The target is a bacterial sulfur carrier subunit of molybdopterin synthase, an enzyme of molybdenum cofactor synthesis.

Target sequence: MIKVLLFAHLKEQAGRSEMDINCEKMTVAELRQALAEKGILQQDAVMVAVNEEFARDEEMVHSGDTVALIPPVSGG

The site spans strand residues L5, A49, A68 and I70, helix residue K11, and loops that include F7, A8, E52 to F54 and the tail from P71 onward. The binder is a nanobody, numbered sequentially along its chain rather than by an antibody scheme.

Starting design: QVQLQESGGGLVQPGGSLRLSCAASGSISSAFLVGWYRQPPGKQREWVATIFRSGNTHYADSVKGRFAISRDNAKNTVYLQMNDLKPEDTAVYYCNALFRDDESWGQGTQVTVSS

Predicted starting complex, target first:
């Protein structure tokens, strides 16, 4: 299971502070797409951290990893 | 609600240094991450640096090697050491603490790099 932590407005949109993805592995890009299909991730500017390290879209996420979605920086 | 207050901004010449402080009204050690952001004149706010609860640090490419983020949990303060400052570093700098249940932003401190 890949654990996804949701913060700030993402938590409010999803109605929960975390969720699981039942998958052995996927790229960060695939993770973004999966979350967008659930209506959670609406902006490209969201930063993704895997095990407390920022990750690029081509990087792999494995079962047992914790993914944090850090909301985009906006002026207000 | 944890409140954040930035300080340490000012006017500095190119090549100079400043240290920004982000003082928290409560425990900063429970934050998932603390980040520094900046808003240059006429531009959108942009990410600068992050320190995770684990102590892992990350930097935007534009500041890598010049800026250093650090945390003093005993003082509930996060710092941004800025070296080799350039005119493009001119901005209002904000700190942000992201907690599992809450998020806090400071009010900002102005940094101006000019000859």
């Amino acid at each position: 299971m890949i654990k996804v932590l949701l913060f700030a407005h993402l938590k409010e949109q999803a109605g929960r502070s975390e969720m699981d993805i039942n998958c052995e592995k996927m790229t960060v890009a695939e993770l973004r797409q999966a979350l967008a299909e659930k209506g959670i991730l609406q902006q490209d500017a969201v930063m993704v951290a895997v095990n407390e390290e920022f990750a690029r879209d081509e990087e792999m996420v494995h079962s047992g990893d914790t993914v944090a979605l850090i909301p985009p920086v906006s002026g207000g | 609600q944890v409140q954040l207050q930035e300080s340490g901004g000012g006017l500095v010449q190119p090549g100079g240094s400043l240290r920004l402080s982000c003082a928290a009204s409560g425990s900063i050690s429970s934050a998932f991450l603390v980040g520094w952001y900046r808003q240059p004149p006429g531009k959108q706010r942009e990410w600068v640096a992050t320190i995770f609860r684990s102590g892992n640090t990350h930097y935007a490419d534009s500041v890598k090697g010049r800026f250093a983020i650090s945390r003093d949990n005993a003082k509930n303060t996060v710092y941004l050491q800025m070296n080799d400052l350039k005119p493009e570093d001119t901005a209002v700098y904000y700190c942000n603490a992201l907690f599992r249940d809450d998020e806090s932003w400071g009010q900002g401190t102005q940094v101006t790099v000019s000859s």

All structures and outcomes here are computed, not measured. Each step makes replacements in the binder and is compared with the parent sequence, the best design so far.

## Step 1: positions 32 and 103

Problem: What is the predicted effect of F32Y with E103W on binding?

Solution: Positive, and both enter the parent sequence. In CDR1, Y32 keeps the phenylalanine's contacts with target L5, F7, E52 and A68. In CDR3, E103 only grazed target A8, whereas W103 lies against target I70, P71 and V73 and hydrogen-bonds to the P71 and P72 backbone. Covering this nonpolar stretch plausibly helps, though neither replacement is tested alone.

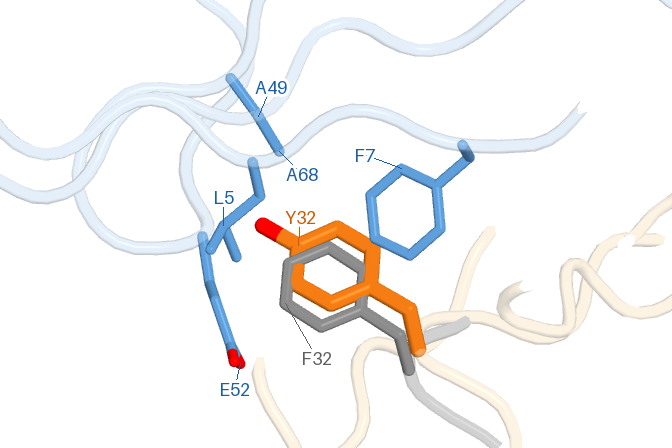
F32Y near target L5, F7, E52 and A68, with the old side chain gray, the new one orange and target residues blue. Only one of the repeated predictions is pictured each time, with dashes for its possible hydrogen bonds; some don't hold up in repeat predictions, and the text doesn't count them.

## Step 2: positions 52 and 101

Problem: Would adopting F52P with D101S improve our design?

Solution: No, a large predicted setback. In CDR2, proline gives up the ring's packing on target A49, E52 and F54. In CDR3, serine loses the salt bridge to target K11. Either loss could matter.

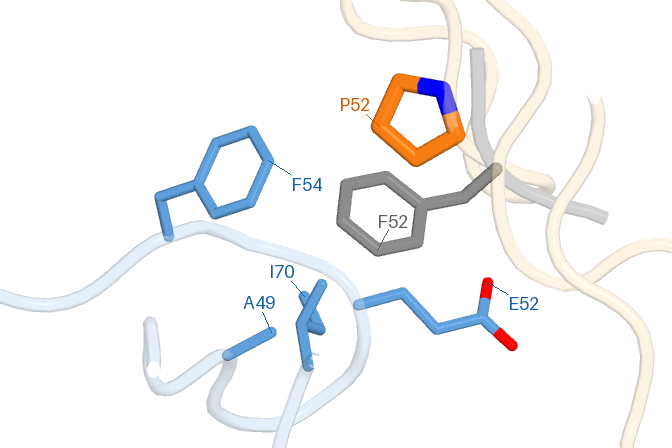
F52P near target A49, E52 and F54.

## Step 3: positions 32 and 33

Problem: What is the verdict on Y32D with L33I?

Solution: Strongly unfavourable for predicted binding. No reliable pose emerges, so the new contacts are unknown. A charge probably suits the largely nonpolar surroundings of binder Y32 poorly, but binder L33, which touched target I70, changes too.

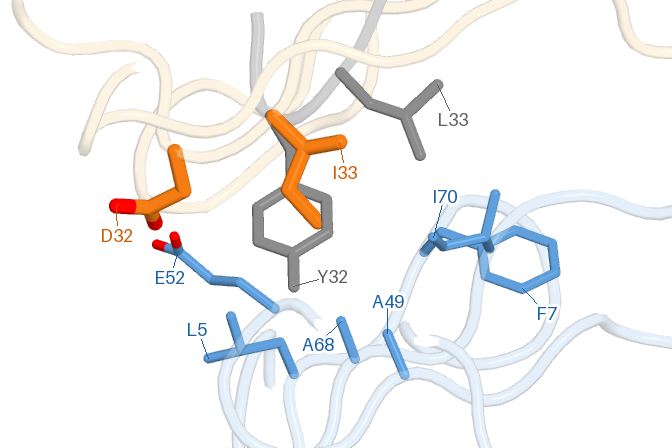
Y32D and L33I near target F7, A68 and I70.

## Step 4: position 54

Problem: Would S54N make a stronger or weaker binder?

Solution: Stronger, by prediction, and it joins the parent sequence. This CDR2 residue keeps its backbone hydrogen bond to target E52 and trades serine's side-chain bond for packing against that glutamate. Binder F52 also gains contact with target E53, suggesting a closer fit.

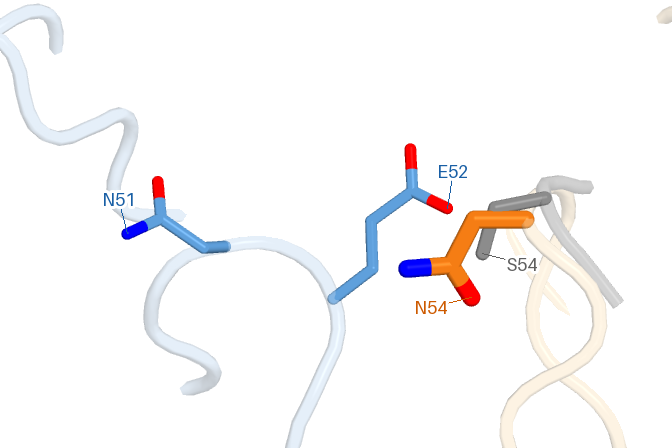
S54N near target N51 and E52.

## Step 5: positions 52 and 56

Problem: How do F52W and N56S affect predicted binding?

Solution: Negatively. W52 reaches target I70, but binder L33 loses that contact, and binder T50 and H58 leave target F54. In CDR2, S56 also drops asparagine's hydrogen bond to the target E52 backbone.

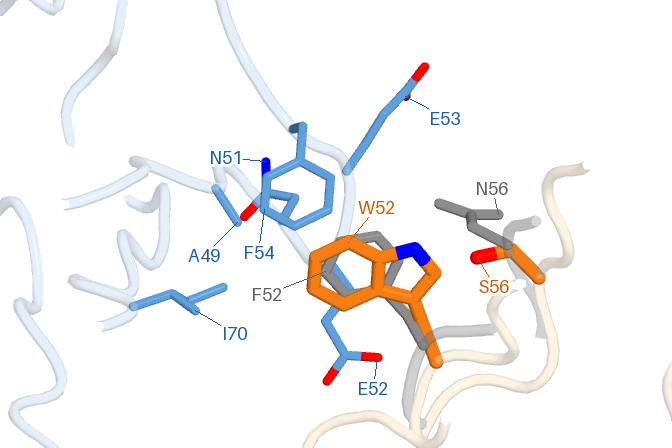
F52W and N56S near target E52, F54 and I70.

## Step 6: position 53

Problem: Would switching to R53S be an improvement?

Solution: No, the predicted change is lateral, and the parent sequence stays. Serine replaces this CDR2 residue's salt bridge to target E52 with hydrogen bonds, so the positive charge appears dispensable.

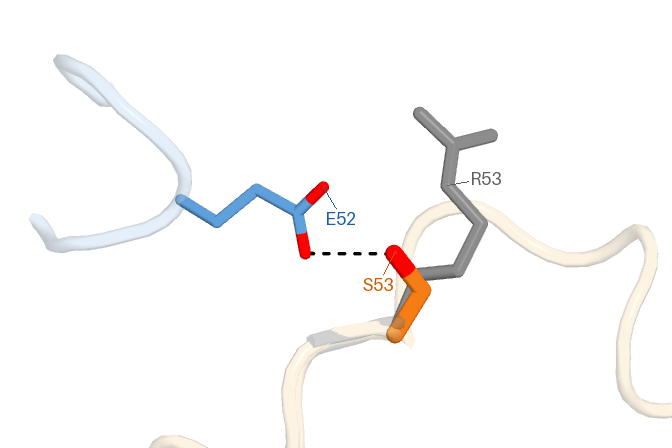
R53S near target E52.

## Step 7: position 52

Problem: What is the verdict on F52W alone?

Solution: Unfavourable, with weaker predicted binding, so the setback in step 5 does not require N56S. Tryptophan again reaches target I70, while binder L33, T50 and N56 lose their contacts with target I70, F54 and E52 respectively. The larger ring seems to crowd its neighbours.

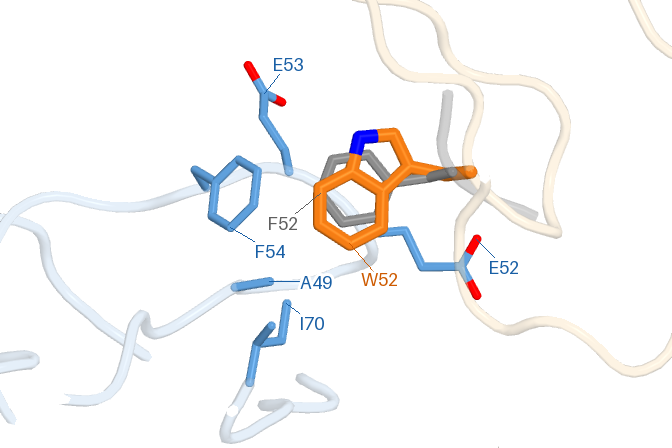
F52W near target A49, F54 and I70.

## Step 8: positions 56 and 99

Problem: Would N56S with F99P bind more strongly or more weakly?

Solution: Much more weakly, in the model. S56 keeps the bond to target E52 this time, and CDR3 residue 99 hardly meets the target in either form. However, binder L98 leaves target I70, and binder R100 loses its backbone bond to target A8 and its packing on K11. Proline may distort the loop.

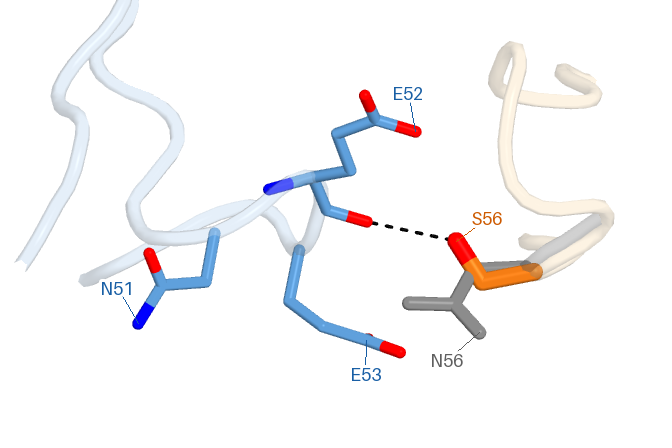
N56S near target N51, E52 and E53.

## Step 9: positions 56 and 100

Problem: What is the predicted effect of N56D with R100I?

Solution: Negative. D56 loses the bond to the target E52 backbone and sits near target E53, where like charges probably repel. In CDR3, I100 keeps arginine's packing and backbone bond to target A8, but not its bonds to the target L6 and S17 backbone.

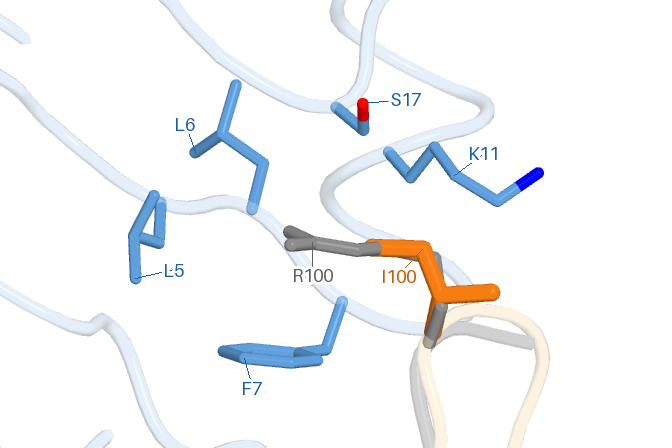
R100I near target L6, F7, K11 and S17.

## Step 10: positions 98 and 102

Problem: Would L98G with D102E improve on the parent sequence?

Solution: No, a large setback is predicted. Glycine removes the CDR3 side chain that rested on target F7, I70 and P71, and binder R100 loses its bond to target A8. Binder residue 102 makes little contact either way, so the missing leucine is the likelier cause.

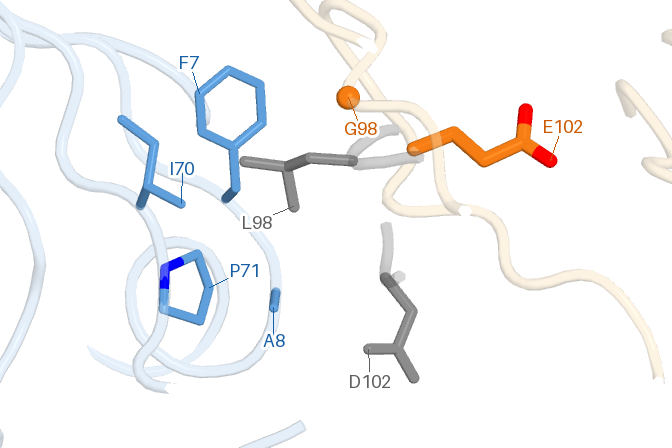
L98G and D102E near target F7, A8, I70 and P71.

## Step 11: position 98

Problem: What is the verdict on L98F?

Solution: Very unfavourable, with much weaker predicted binding. The ring touches target F7 and P71 but misses I70, and binder R100 again loses its hold on target A8 and K11. Hydrophobicity alone seems insufficient, and leucine's shape probably matters.

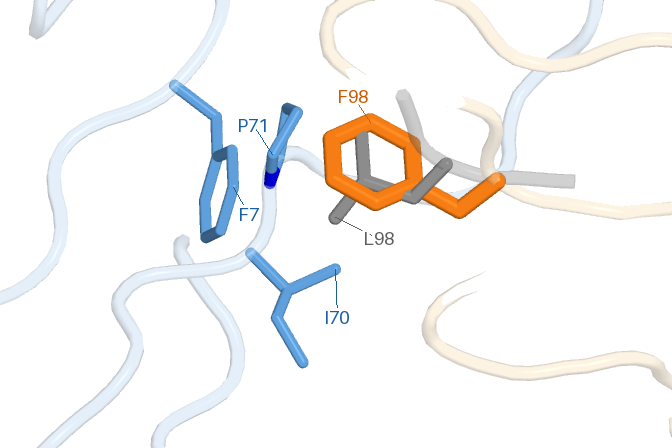
L98F near target F7, I70 and P71.

## Step 12: positions 56 and 99

Problem: Would N56Y with F99L give a stronger or weaker binder?

Solution: Weaker, as modelled. Y56 exchanges the hydrogen bond to target E52 for packing on target E53, which binder F52 no longer touches. Binder L99 remains peripheral, though an indirect effect is possible.

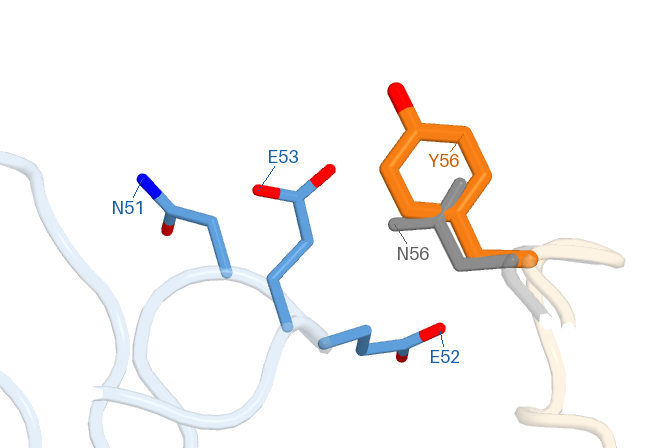
N56Y near target E52 and E53.

## Step 13: positions 54 and 102

Problem: What do N54F and D102T do to predicted binding?

Solution: They weaken it. Binder F54 retains asparagine's contacts with target E52, but binder Y32 and R53 lose theirs, perhaps displaced by the ring. Binder T102, like the aspartate, only brushes target A8.

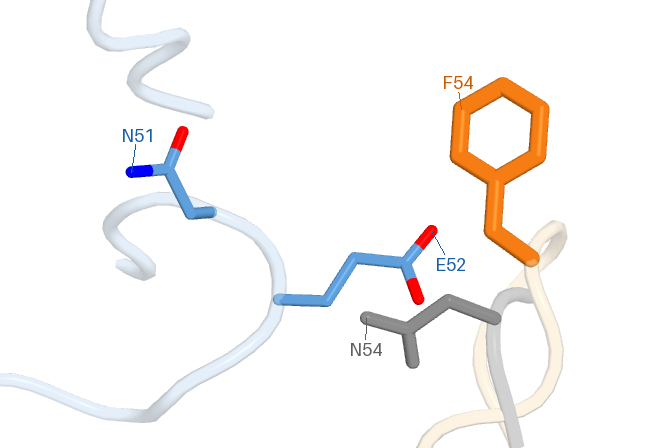
N54F near target N51 and E52.

## Step 14: positions 52 and 100

Problem: Would adopting F52I with R100T be an improvement?

Solution: No, a lateral move is predicted, and neither is kept. I52 still packs on target E52 and F54 but not A49 or E53. T100 gives up target L6, F7 and S17 while holding A8 and K11. The lost contacts may be dispensable, or the two effects may offset.

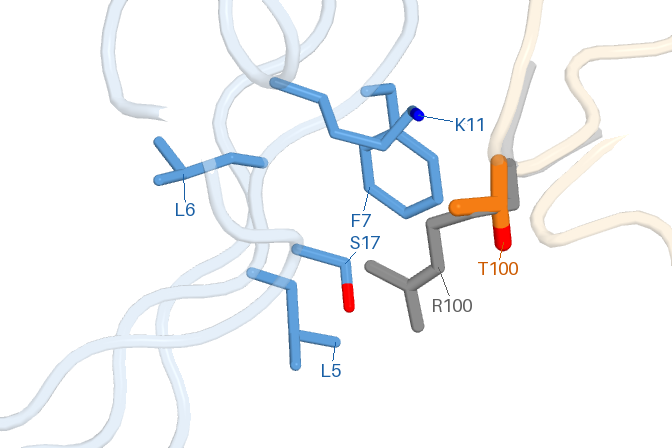
R100T near target L6, F7, K11 and S17.

## Step 15: positions 32 and 98

Problem: What is the verdict on Y32F with L98R?

Solution: Strongly unfavourable, by prediction. F32 keeps most of tyrosine's contacts, losing target L5. R98 abandons target F7 and I70 for V73 and the P71 backbone, and binder W103 also leaves target I70. A charged side chain likely suits this nonpolar patch poorly.

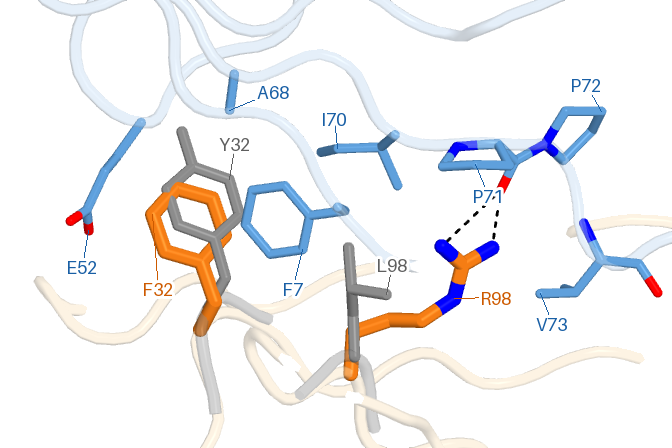
Y32F and L98R near target F7, I70, P71 and V73.

## Step 16: positions 32 and 101

Problem: Would Y32H with D101N make the binder stronger or weaker?

Solution: Weaker, in the prediction. The smaller, more polar H32 loses target L5 and I70, while N101 reduces the salt bridge with target K11 to a hydrogen bond. Their contributions cannot be separated.

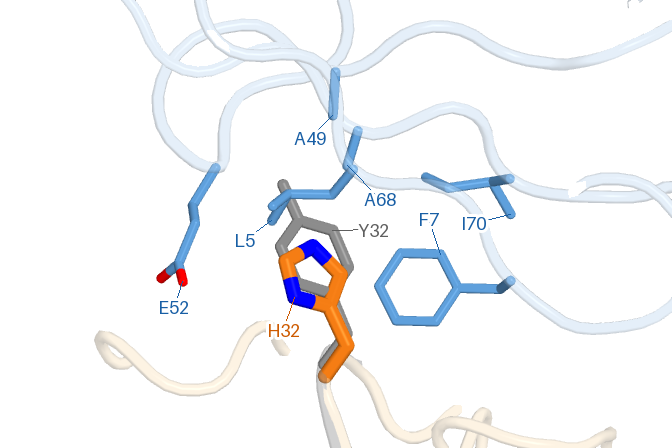
Y32H near target L5, F7, A68 and I70.

## Step 17: position 58

Problem: What is the predicted effect of H58N?

Solution: Neutral, so the parent sequence stands. This CDR2 residue still packs on target F54 and adds a hydrogen bond to its backbone. That bond may merely replace one to water.

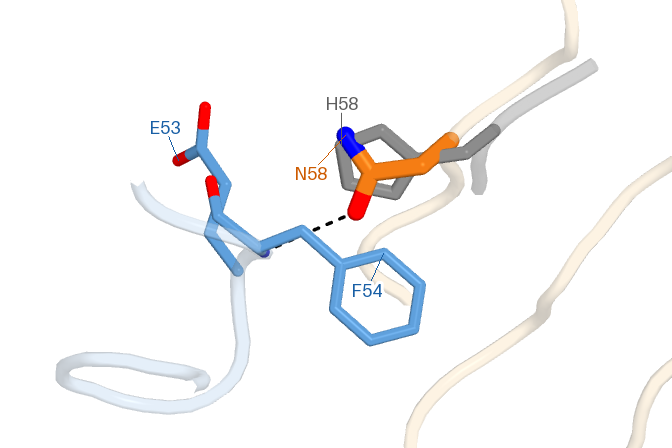
H58N near target E53 and F54.

## Step 18: positions 32 and 98

Problem: Would switching to Y32W with L98F improve the design?

Solution: No, predicted binding falls sharply. W32 keeps target L5 and F7 but loses E52, A68 and I70, and F98 again misses target I70. L98F alone already causes a large setback, so tryptophan's share is unclear.

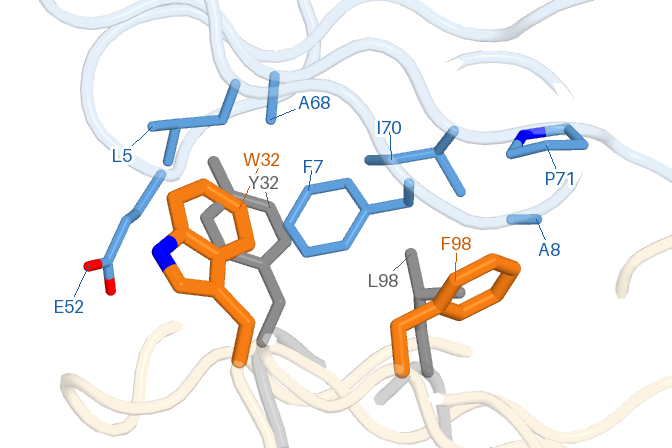
Y32W and L98F near target F7, A68, I70 and P71.

## Step 19: positions 53 and 100

Problem: What is the verdict on R53Q with R100L?

Solution: Favourable: predicted binding improves, and both are kept. Q53 swaps the salt bridge with target E52 for a backbone hydrogen bond. L100 holds target A8 and K11 but releases L6, F7 and S17. The contacts do not explain the gain. Removing a positive charge near target K11 might help, but the pairs in steps 9 and 14 do so without improving.

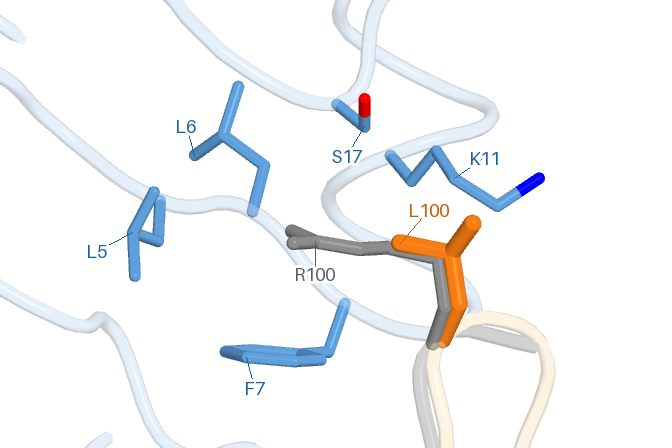
R100L near target L6, F7, K11 and S17.

## What this target wants

The best design carries F32Y, R53Q, S54N, R100L and E103W. It is predicted to bind far better than the start, with a confidently modelled interface.

Final design: QVQLQESGGGLVQPGGSLRLSCAASGSISSAYLVGWYRQPPGKQREWVATIFQNGNTHYADSVKGRFAISRDNAKNTVYLQMNDLKPEDTAVYYCNALFLDDWSWGQGTQVTVSS

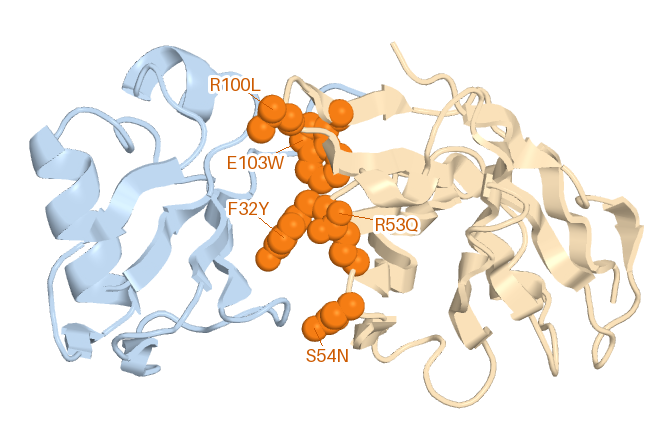
The final complex, with the target pale blue, the binder pale orange and changed side chains as orange spheres.

The predictions favour well-fitted cover over target F7, A68, I70, P71 and V73, supplied by binder Y32, L33, L98 and W103. Leucine at 98 has the clearest support, since every variant replacing it fares far worse.

Around target E52 to F54, they favour a moderate hydrophobic side chain at binder 52 and asparagine at 54, with N56 bonding to the target backbone. Binder 53 needs no positive charge, and 58 accepts histidine or asparagine. Near target A8 and K11, the best design has leucine at binder 100, bonded through its backbone, and aspartate at 101 for the salt bridge.

The predictions argue directly against tryptophan at binder 52 and phenylalanine at 98. Less certainly, because the evidence comes from paired replacements, they discourage proline at 52 or 99, charge at 32 or 98, an acid at 56 and a bulky ring at 54.